Student: The antibody covers an acidic helix and the neighbouring strands and loops of a GST N-terminal domain-containing protein from Alphaproteobacteria.

Target: MTETPFAPVLFLKAGCPFCMKVRLFLLEAGQLDGVVLREFAPGTEEETEIRGLLGPVVETVTFPAAELTPGSFTTESDAIVAHFAARAGVEPAALPTYQSYLNGVFKNLGALYRENMDLKKRLPPA

Starting Fv: VH: QVQLVQSGAEVKKPGASVKVSCKAFGYTFGGYIIHWVRQAPGQGLEWVGWIIPYSGDTNYAQKFQGRVTMTRDTSISTAYMELSRLRSDDTAVYYCARYDYAYGAFIIWGQGTMVTVSS VL: DIQMTQSPSSVSASVGDRVTIACRASESIDKELNWYQQRPGKAPQLLIYAASSLASGVPSRFSGSGSGTDFTLTINSLQPEDFATYYCQQYKSSRRTFGGGTKLEIK

The two are predicted to dock like this:
Amino acid sequence: MTETPFAPVLFLKAGCPFCMKVRLFLLEAGQLDGVVLREFAPGTEEETEIRGLLGPVVETVTFPAAELTPGSFTTESDAIVAHFAARAGVEPAALPTYQSYLNGVFKNLGALYRENMDLKKRLPPA
Amino acid sequence: QVQLVQSGAEVKKPGASVKVSCKAFGYTFGGYIIHWVRQAPGQGLEWVGWIIPYSGDTNYAQKFQGRVTMTRDTSISTAYMELSRLRSDDTAVYYCARYDYAYGAFIIWGQGTMVTVSS
Amino acid sequence: DIQMTQSPSSVSASVGDRVTIACRASESIDKELNWYQQRPGKAPQLLIYAASSLASGVPSRFSGSGSGTDFTLTINSLQPEDFATYYCQQYKSSRRTFGGGTKLEIK
Repeated sequence: MTETPFAPVLFLKAGCPFCMKVRLFLLEAGQLDGVVLREFAPGTEEETEIRGLLGPVVETVTFPAAELTPGSFTTESDAIVAHFAARAGVEPAALPTYQSYLNGVFKNLGALYRENMDLKKRLPPA
Repeated sequence: QVQLVQSGAEVKKPGASVKVSCKAFGYTFGGYIIHWVRQAPGQGLEWVGWIIPYSGDTNYAQKFQGRVTMTRDTSISTAYMELSRLRSDDTAVYYCARYDYAYGAFIIWGQGTMVTVSS
Repeated sequence: DIQMTQSPSSVSASVGDRVTIACRASESIDKELNWYQQRPGKAPQLLIYAASSLASGVPSRFSGSGSGTDFTLTINSLQPEDFATYYCQQYKSSRRTFGGGTKLEIK
């Protein structure tokens, strides 16, 4: 027997703040058990394998990535969250842990990343 | 219907090479990783490696590194596994299998190719 | 590579029995473990994926459990068609590995 009900597949990069954003939302929204997770550490053979799976189906391979319905892929973390929020009947703005991450650690990491990139632009090429 | 059809049985002498083919039907060949798994008579399953048809990237089990080469021809939806410097303990059925990432598993298997290595 | 140790290597049981097969990984593989059933002369068939999820069409008498390093396949009320060899397989690593197999024989 080879027929199995579709479950959404989520591809996650270890250490990625956007991947944590999606994972944390799914956990707090009670949706994590209904998703197949494929996580990899950067620089590993697992990364190569996952990029090979996605290369044919997305324009640019970035993470998080998801197959939300059969054959329908997206690489936008907000689109992924919106898809599952609609399924769960959950308003992301009402989830306190998710909002605390977004407005705290995630926001701060984004600001530090932008500052780091701006500082690097002032340096001569290596 | 989705299926993988492998080339026929081979009998080889020690030191020779064998190249097994695996032709895909009923799906987009470039969208799925192909794995090779072997099984010696009366023994368990042994993973040989994989090939990503989209990119041509491969990964081989350490035991086979240097003796196995996996290739593909996307124009005819066919994957290949070549094993060189054959030994009698390479006698086995060689399977190709399509990796289904949603299940993390091999759902579609080829029928297997018996490779016999004997003096 | 992640080593998968499967026990017992064989078991004899009667129709109606409950059979339990164990699989141990050399390091944590979370729930990234599959079980395959292989009947003589046939390619393996997926039985359980993600440690505990039944593949389509698999009878409910089969169940899988475990996480981390220790996993179990259970067959409740063994049937004659369950005579086969069972393999666990991890996919945590890109380099897949199988357990050594458990041959289930009907008494």

Tutor: Every structure and binding outcome here is a computational estimate, with none measured. Numbering runs sequentially along each chain.

Student: What does heavy-chain Y54N do? That CDR-H2 tyrosine rests on target Gly55 and Pro56.

Tutor: Predicted affinity falls sharply, and the mutant has no reliable pose. Asparagine probably cannot replace the ring's broad contact where the target helix ends. The start remains the incumbent.

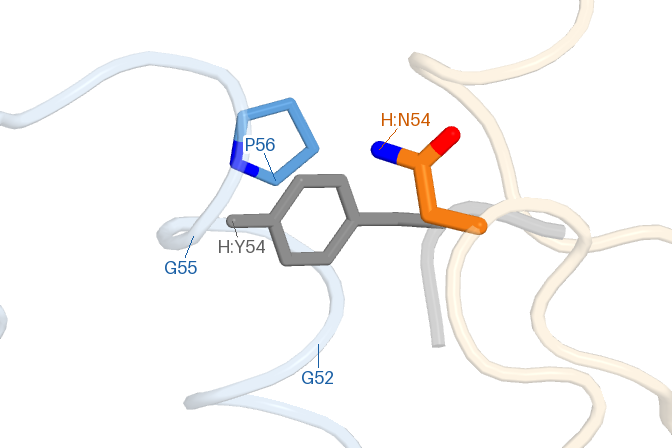
Heavy-chain Y54N, with the old side chain gray, the new one orange, and target Gly52, Gly55 and Pro56 blue. Here and below, any dashes link polar atoms that lie close in one sampled model; a bond that most other predictions lack is treated as absent in the text.

Student: How about heavy-chain I107Y with light-chain S53F and S94D? Only Ser94 has steady contacts, touching target Glu45 and hydrogen-bonding to Glu46 and Glu49.

Tutor: By the model, this mutant is far less likely to bind, and its placement is uncertain. Aspartate may be repelled by those glutamates, though no swap is isolated.

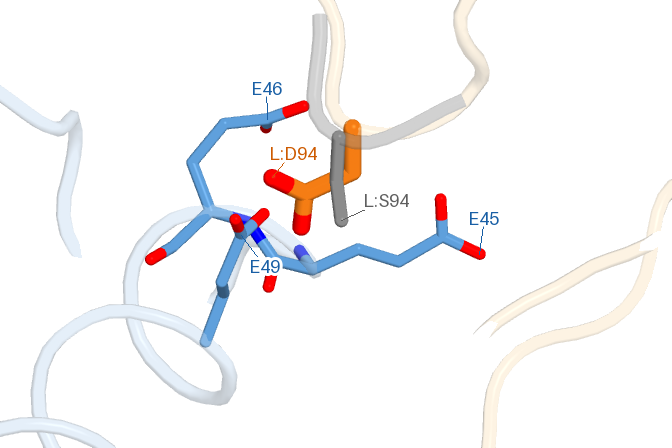
Light-chain S94D, overlaid on the incumbent's pose, beside target Glu45, Glu46 and Glu49.

Student: And heavy-chain G30I with Y103T? Gly30 grazes target Pro56, while Tyr103 lies against target Thr4 and hydrogen-bonds to its backbone.

Tutor: Predicted affinity rises, making this the incumbent. In CDR-H1, Ile30 packs against target Pro56. In CDR-H3, Thr103 only brushes target Arg38, and Tyr101 leaves target Phe73. Added hydrophobic contact with the proline may outweigh the losses, but either swap could be responsible.

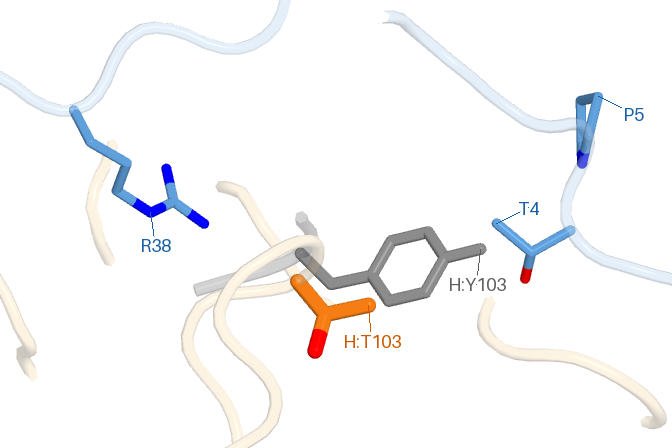
Heavy-chain Y103T with target Thr4, Pro5 and Arg38.

Student: What about heavy-chain Y99H, where the CDR-H3 tyrosine touches target Leu53?

Tutor: Predicted affinity falls. Histidine contacts target Glu49 and Leu53 and hydrogen-bonds to Arg38. However, heavy-chain Tyr101 trades target Val9 and Phe11 for Phe73, heavy-chain Ala102 loses its backbone bond to target Arg38, and light-chain Arg96 sits near that like charge. The rearrangement seems to cost more than the new bond supplies.

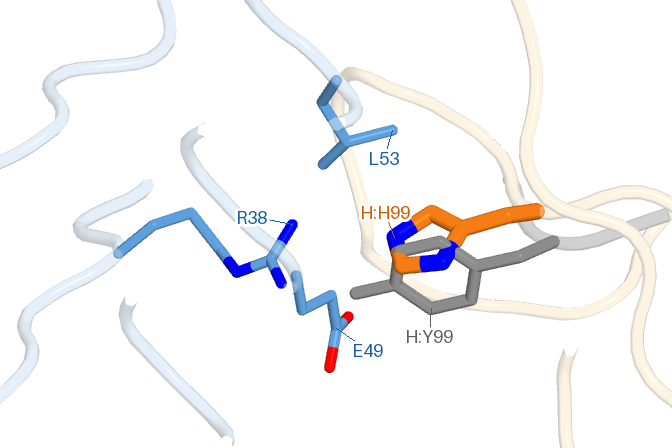
Heavy-chain Y99H with target Arg38, Glu49 and Leu53.

Student: How does heavy-chain Y54N fare on this incumbent? The tyrosine still covers target Gly55 and Pro56.

Tutor: The model makes it less likely to bind. Asn54 keeps only the proline contact, and both CDR-H3 backbone bonds to target Arg38 disappear. Again, a small polar side chain seems a poor substitute for the ring.

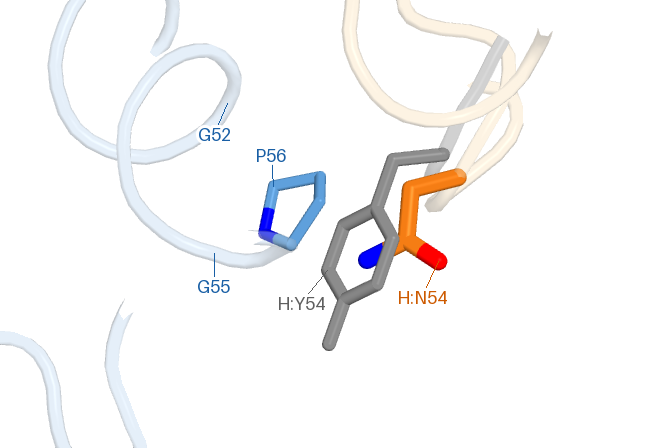
Heavy-chain Y54N beside target Gly52, Gly55 and Pro56.

Student: What happens with heavy-chain G31K? This CDR-H1 glycine scarcely reaches target Pro56.

Tutor: Predicted affinity rises, and the mutant becomes the incumbent. Lysine lies against target Pro56 and Val57. No salt bridge appears, so its long hydrocarbon stem probably provides the benefit.

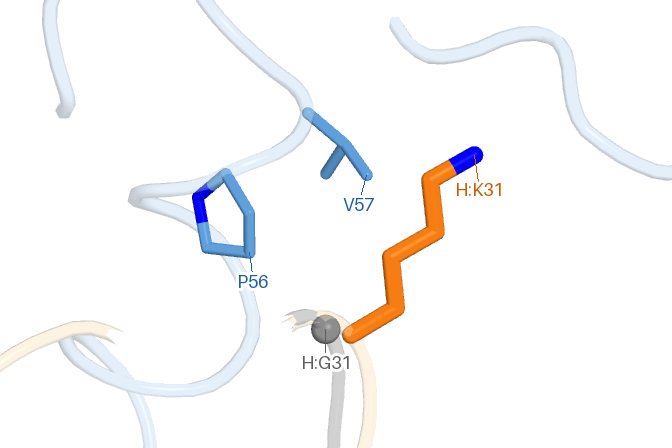
Heavy-chain G31K with target Pro56 and Val57.

Student: And light-chain S53N, at a CDR-L2 serine without a lasting target contact?

Tutor: Predicted affinity is about level, so the incumbent stays. Asparagine makes no lasting contact either, which probably explains it.

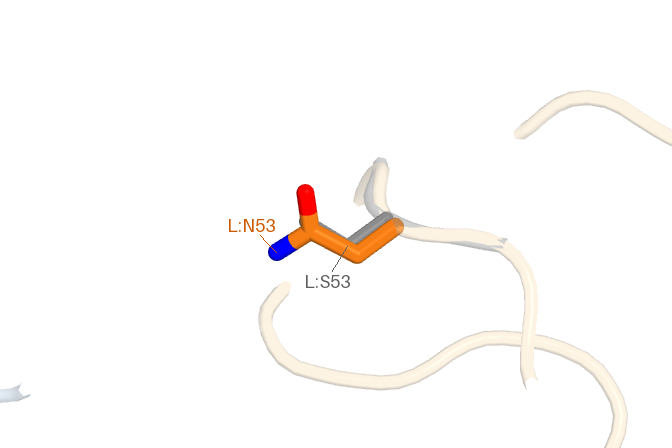
Light-chain S53N, with no target residue close enough to draw.

Student: Suppose heavy-chain I30T and Y101F accompany light-chain Y91L. Ile30 touches target Pro56, and Tyr91 grazes target Arg38. Tyr101 sits among target Val9, Phe11, Leu53 and Glu67, hydrogen-bonding to Glu67 and, through its backbone, Arg38.

Tutor: There is a large fall in predicted affinity. Phe101 touches only target Leu53 and Phe73, Thr30 barely reaches the proline, and Leu91 stays marginal. The tyrosine hydroxyl may hold its ring against the target strands, but the other swaps could share the blame.

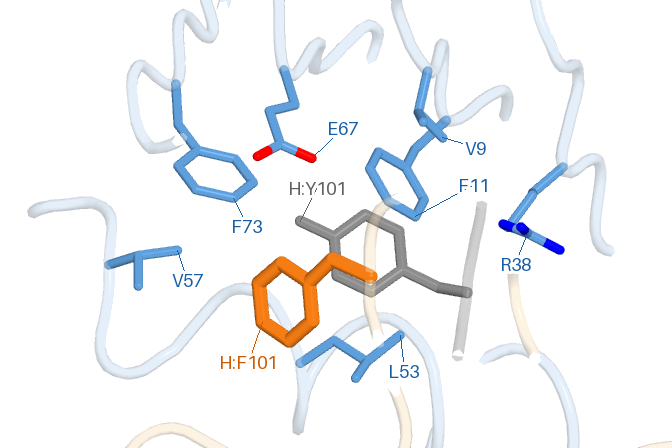
Heavy-chain Y101F among target Val9, Phe11, Arg38, Leu53, Glu67 and Phe73.

Student: What of heavy-chain I33H and A102M with light-chain R95N? Ile33 contacts target Glu49 and Leu53, Ala102's backbone bonds to target Arg38, and Arg95 forms a salt bridge with target Glu45.

Tutor: Binding is much less likely, by the model, and no dependable pose emerges. Histidine may fit the helix poorly, and asparagine gives up a complementary charge, but the causes cannot be separated.

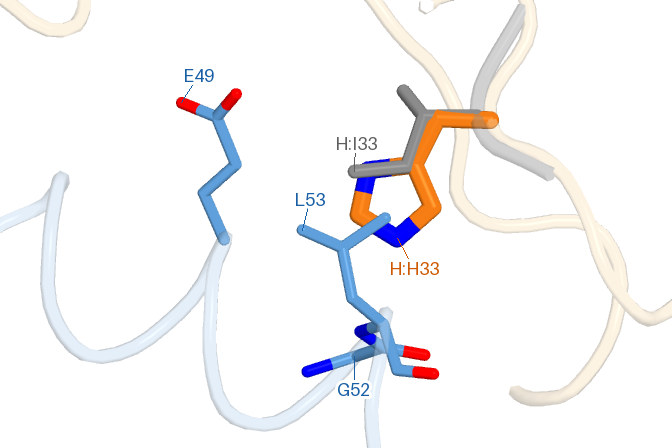
Heavy-chain I33H, overlaid on the incumbent's pose, with target Glu49, Gly52 and Leu53.

Student: And heavy-chain Y54F and Y99D with light-chain S94N? In this incumbent Tyr54 also hydrogen-bonds to the backbone of target Gly55. Tyr99 touches target Leu53, and Ser94 meets the helix's three glutamates.

Tutor: Predicted affinity drops steeply, with no trustworthy pose to inspect. Possible causes include the missing hydroxyl, a new acid near an acidic helix, and crowding at the serine's site.

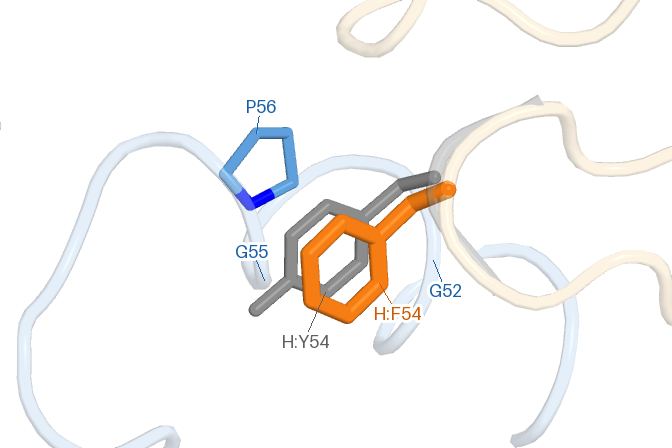
Heavy-chain Y54F, overlaid on the incumbent's pose, with target Gly52, Gly55 and Pro56.

Student: What if heavy-chain Y54F comes with heavy-chain D57N and A105S? Tyr54 has those same contacts, Asp57 touches target Thr48, and Ala105 has no steady partner.

Tutor: This mutant is far less likely to bind, by the model. Phe54 and Asn57 keep the packing, and Ser105 remains unengaged. The bond to target Gly55 goes, as does heavy-chain Ala102's bond to target Arg38. The hydroxyl may matter, although Y54F is not tested alone.

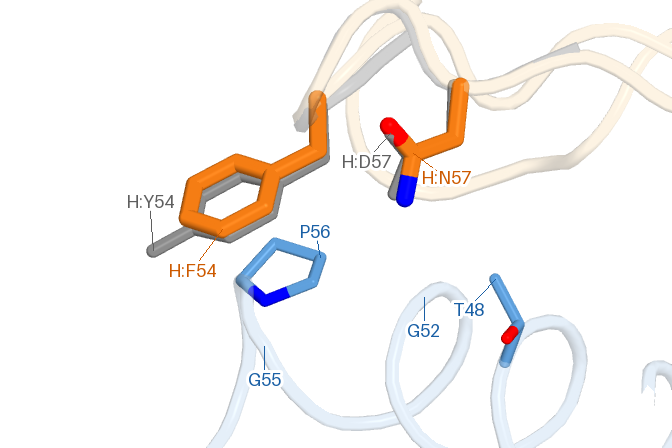
Heavy-chain Y54F and D57N with target Thr48, Gly52, Gly55 and Pro56.

Student: How about heavy-chain K31V, where lysine spans target Pro56 and Val57?

Tutor: Predicted affinity falls a long way. Valine reaches only the proline, suggesting that length matters. Contacts around target Arg38 also shift, bringing light-chain Arg96 close, so the local loss may not explain the whole fall.

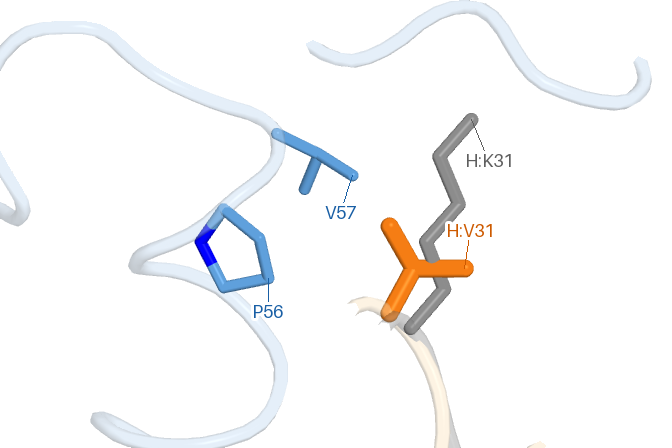
Heavy-chain K31V with target Pro56 and Val57.

Student: And heavy-chain K31A with Y54G? Together the old residues cover target Gly55, Pro56 and Val57.

Tutor: The model finds binding far less likely and settles on no pose. Trimming both side chains presumably removes much of the grip on that loop.

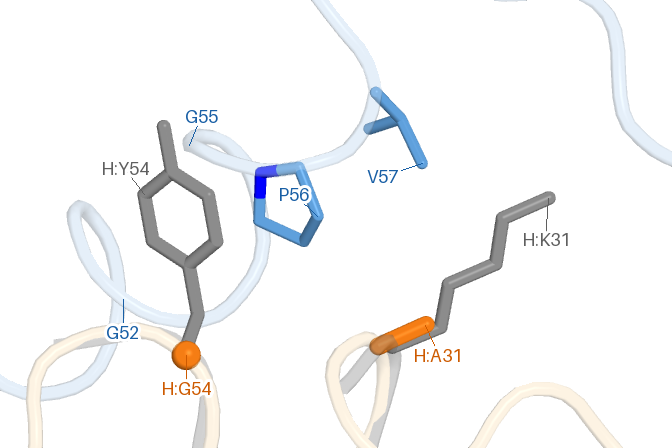
Heavy-chain K31A and Y54G, overlaid on the incumbent's pose, with target Gly52, Gly55, Pro56 and Val57.

Student: What about heavy-chain A102R and I107D with light-chain Y91S? Ala102's backbone bonds to target Arg38, Tyr91 skims that same residue, and Ile107 has no steady contact.

Tutor: Predicted affinity rises, giving a new incumbent. Arg102 keeps the backbone bond, touches target Phe6 and forms a salt bridge with target Glu67. Asp107 and Ser91 make no steady contact, but light-chain Glu32 now pairs with target Arg38. The two charge pairs plausibly outweigh some lost heavy-chain packing, though no single swap can take the credit.

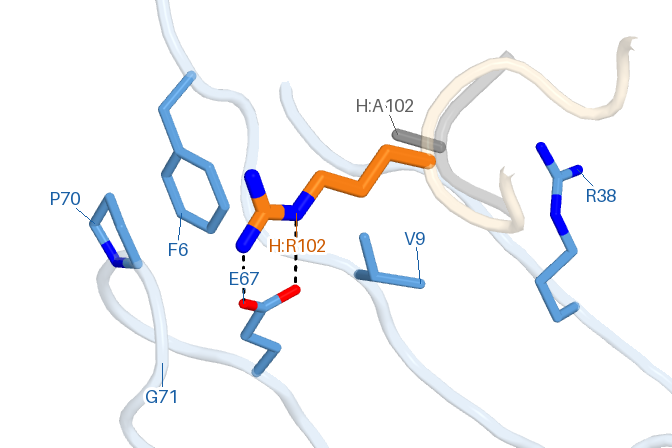
Heavy-chain A102R with target Phe6, Val9, Arg38, Glu67, Pro70 and Gly71.

Student: Which design ranks highest overall?

Tutor: This incumbent, with predicted affinity far above the start's. It carries heavy-chain G30I, G31K, A102R, Y103T and I107D, plus light-chain Y91S.

Its sequence: VH: QVQLVQSGAEVKKPGASVKVSCKAFGYTFIKYIIHWVRQAPGQGLEWVGWIIPYSGDTNYAQKFQGRVTMTRDTSISTAYMELSRLRSDDTAVYYCARYDYRTGAFDIWGQGTMVTVSS VL: DIQMTQSPSSVSASVGDRVTIACRASESIDKELNWYQQRPGKAPQLLIYAASSLASGVPSRFSGSGSGTDFTLTINSLQPEDFATYYCQQSKSSRRTFGGGTKLEIK

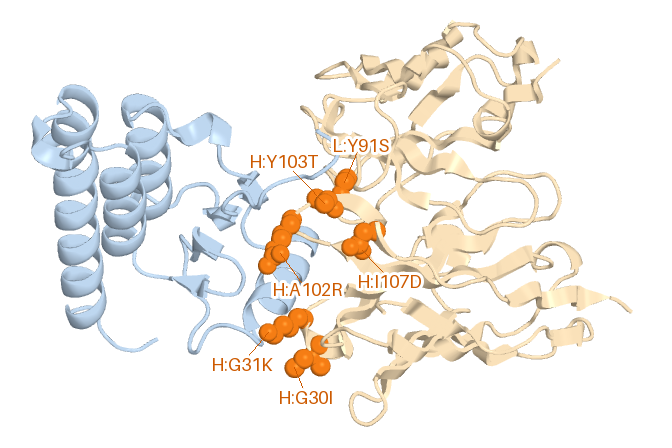
The final complex, with the target pale blue, the binder pale orange, and side chains that differ from the start as orange spheres.

Student: So what does this target want from a binder?

Tutor: The predictions favor covering target Gly55 to Val57 with heavy-chain Tyr54, a long side chain like Lys31, and probably Ile30. At the target strands they favor heavy-chain Tyr101 and Arg102, whose side chains engage target Glu67 while their backbones hold target Arg38, with light-chain Glu32 balancing its charge. Along the acidic helix, the best design keeps hydrophobic heavy-chain Ile33 and light-chain Ser94, Arg95 and Arg96.

Single swaps argue against asparagine at heavy-chain 54, valine at 31 and histidine at 99. Combined swaps suggest, less firmly, keeping the hydroxyls of heavy-chain Tyr54 and Tyr101 and avoiding new acids beside the target's glutamates.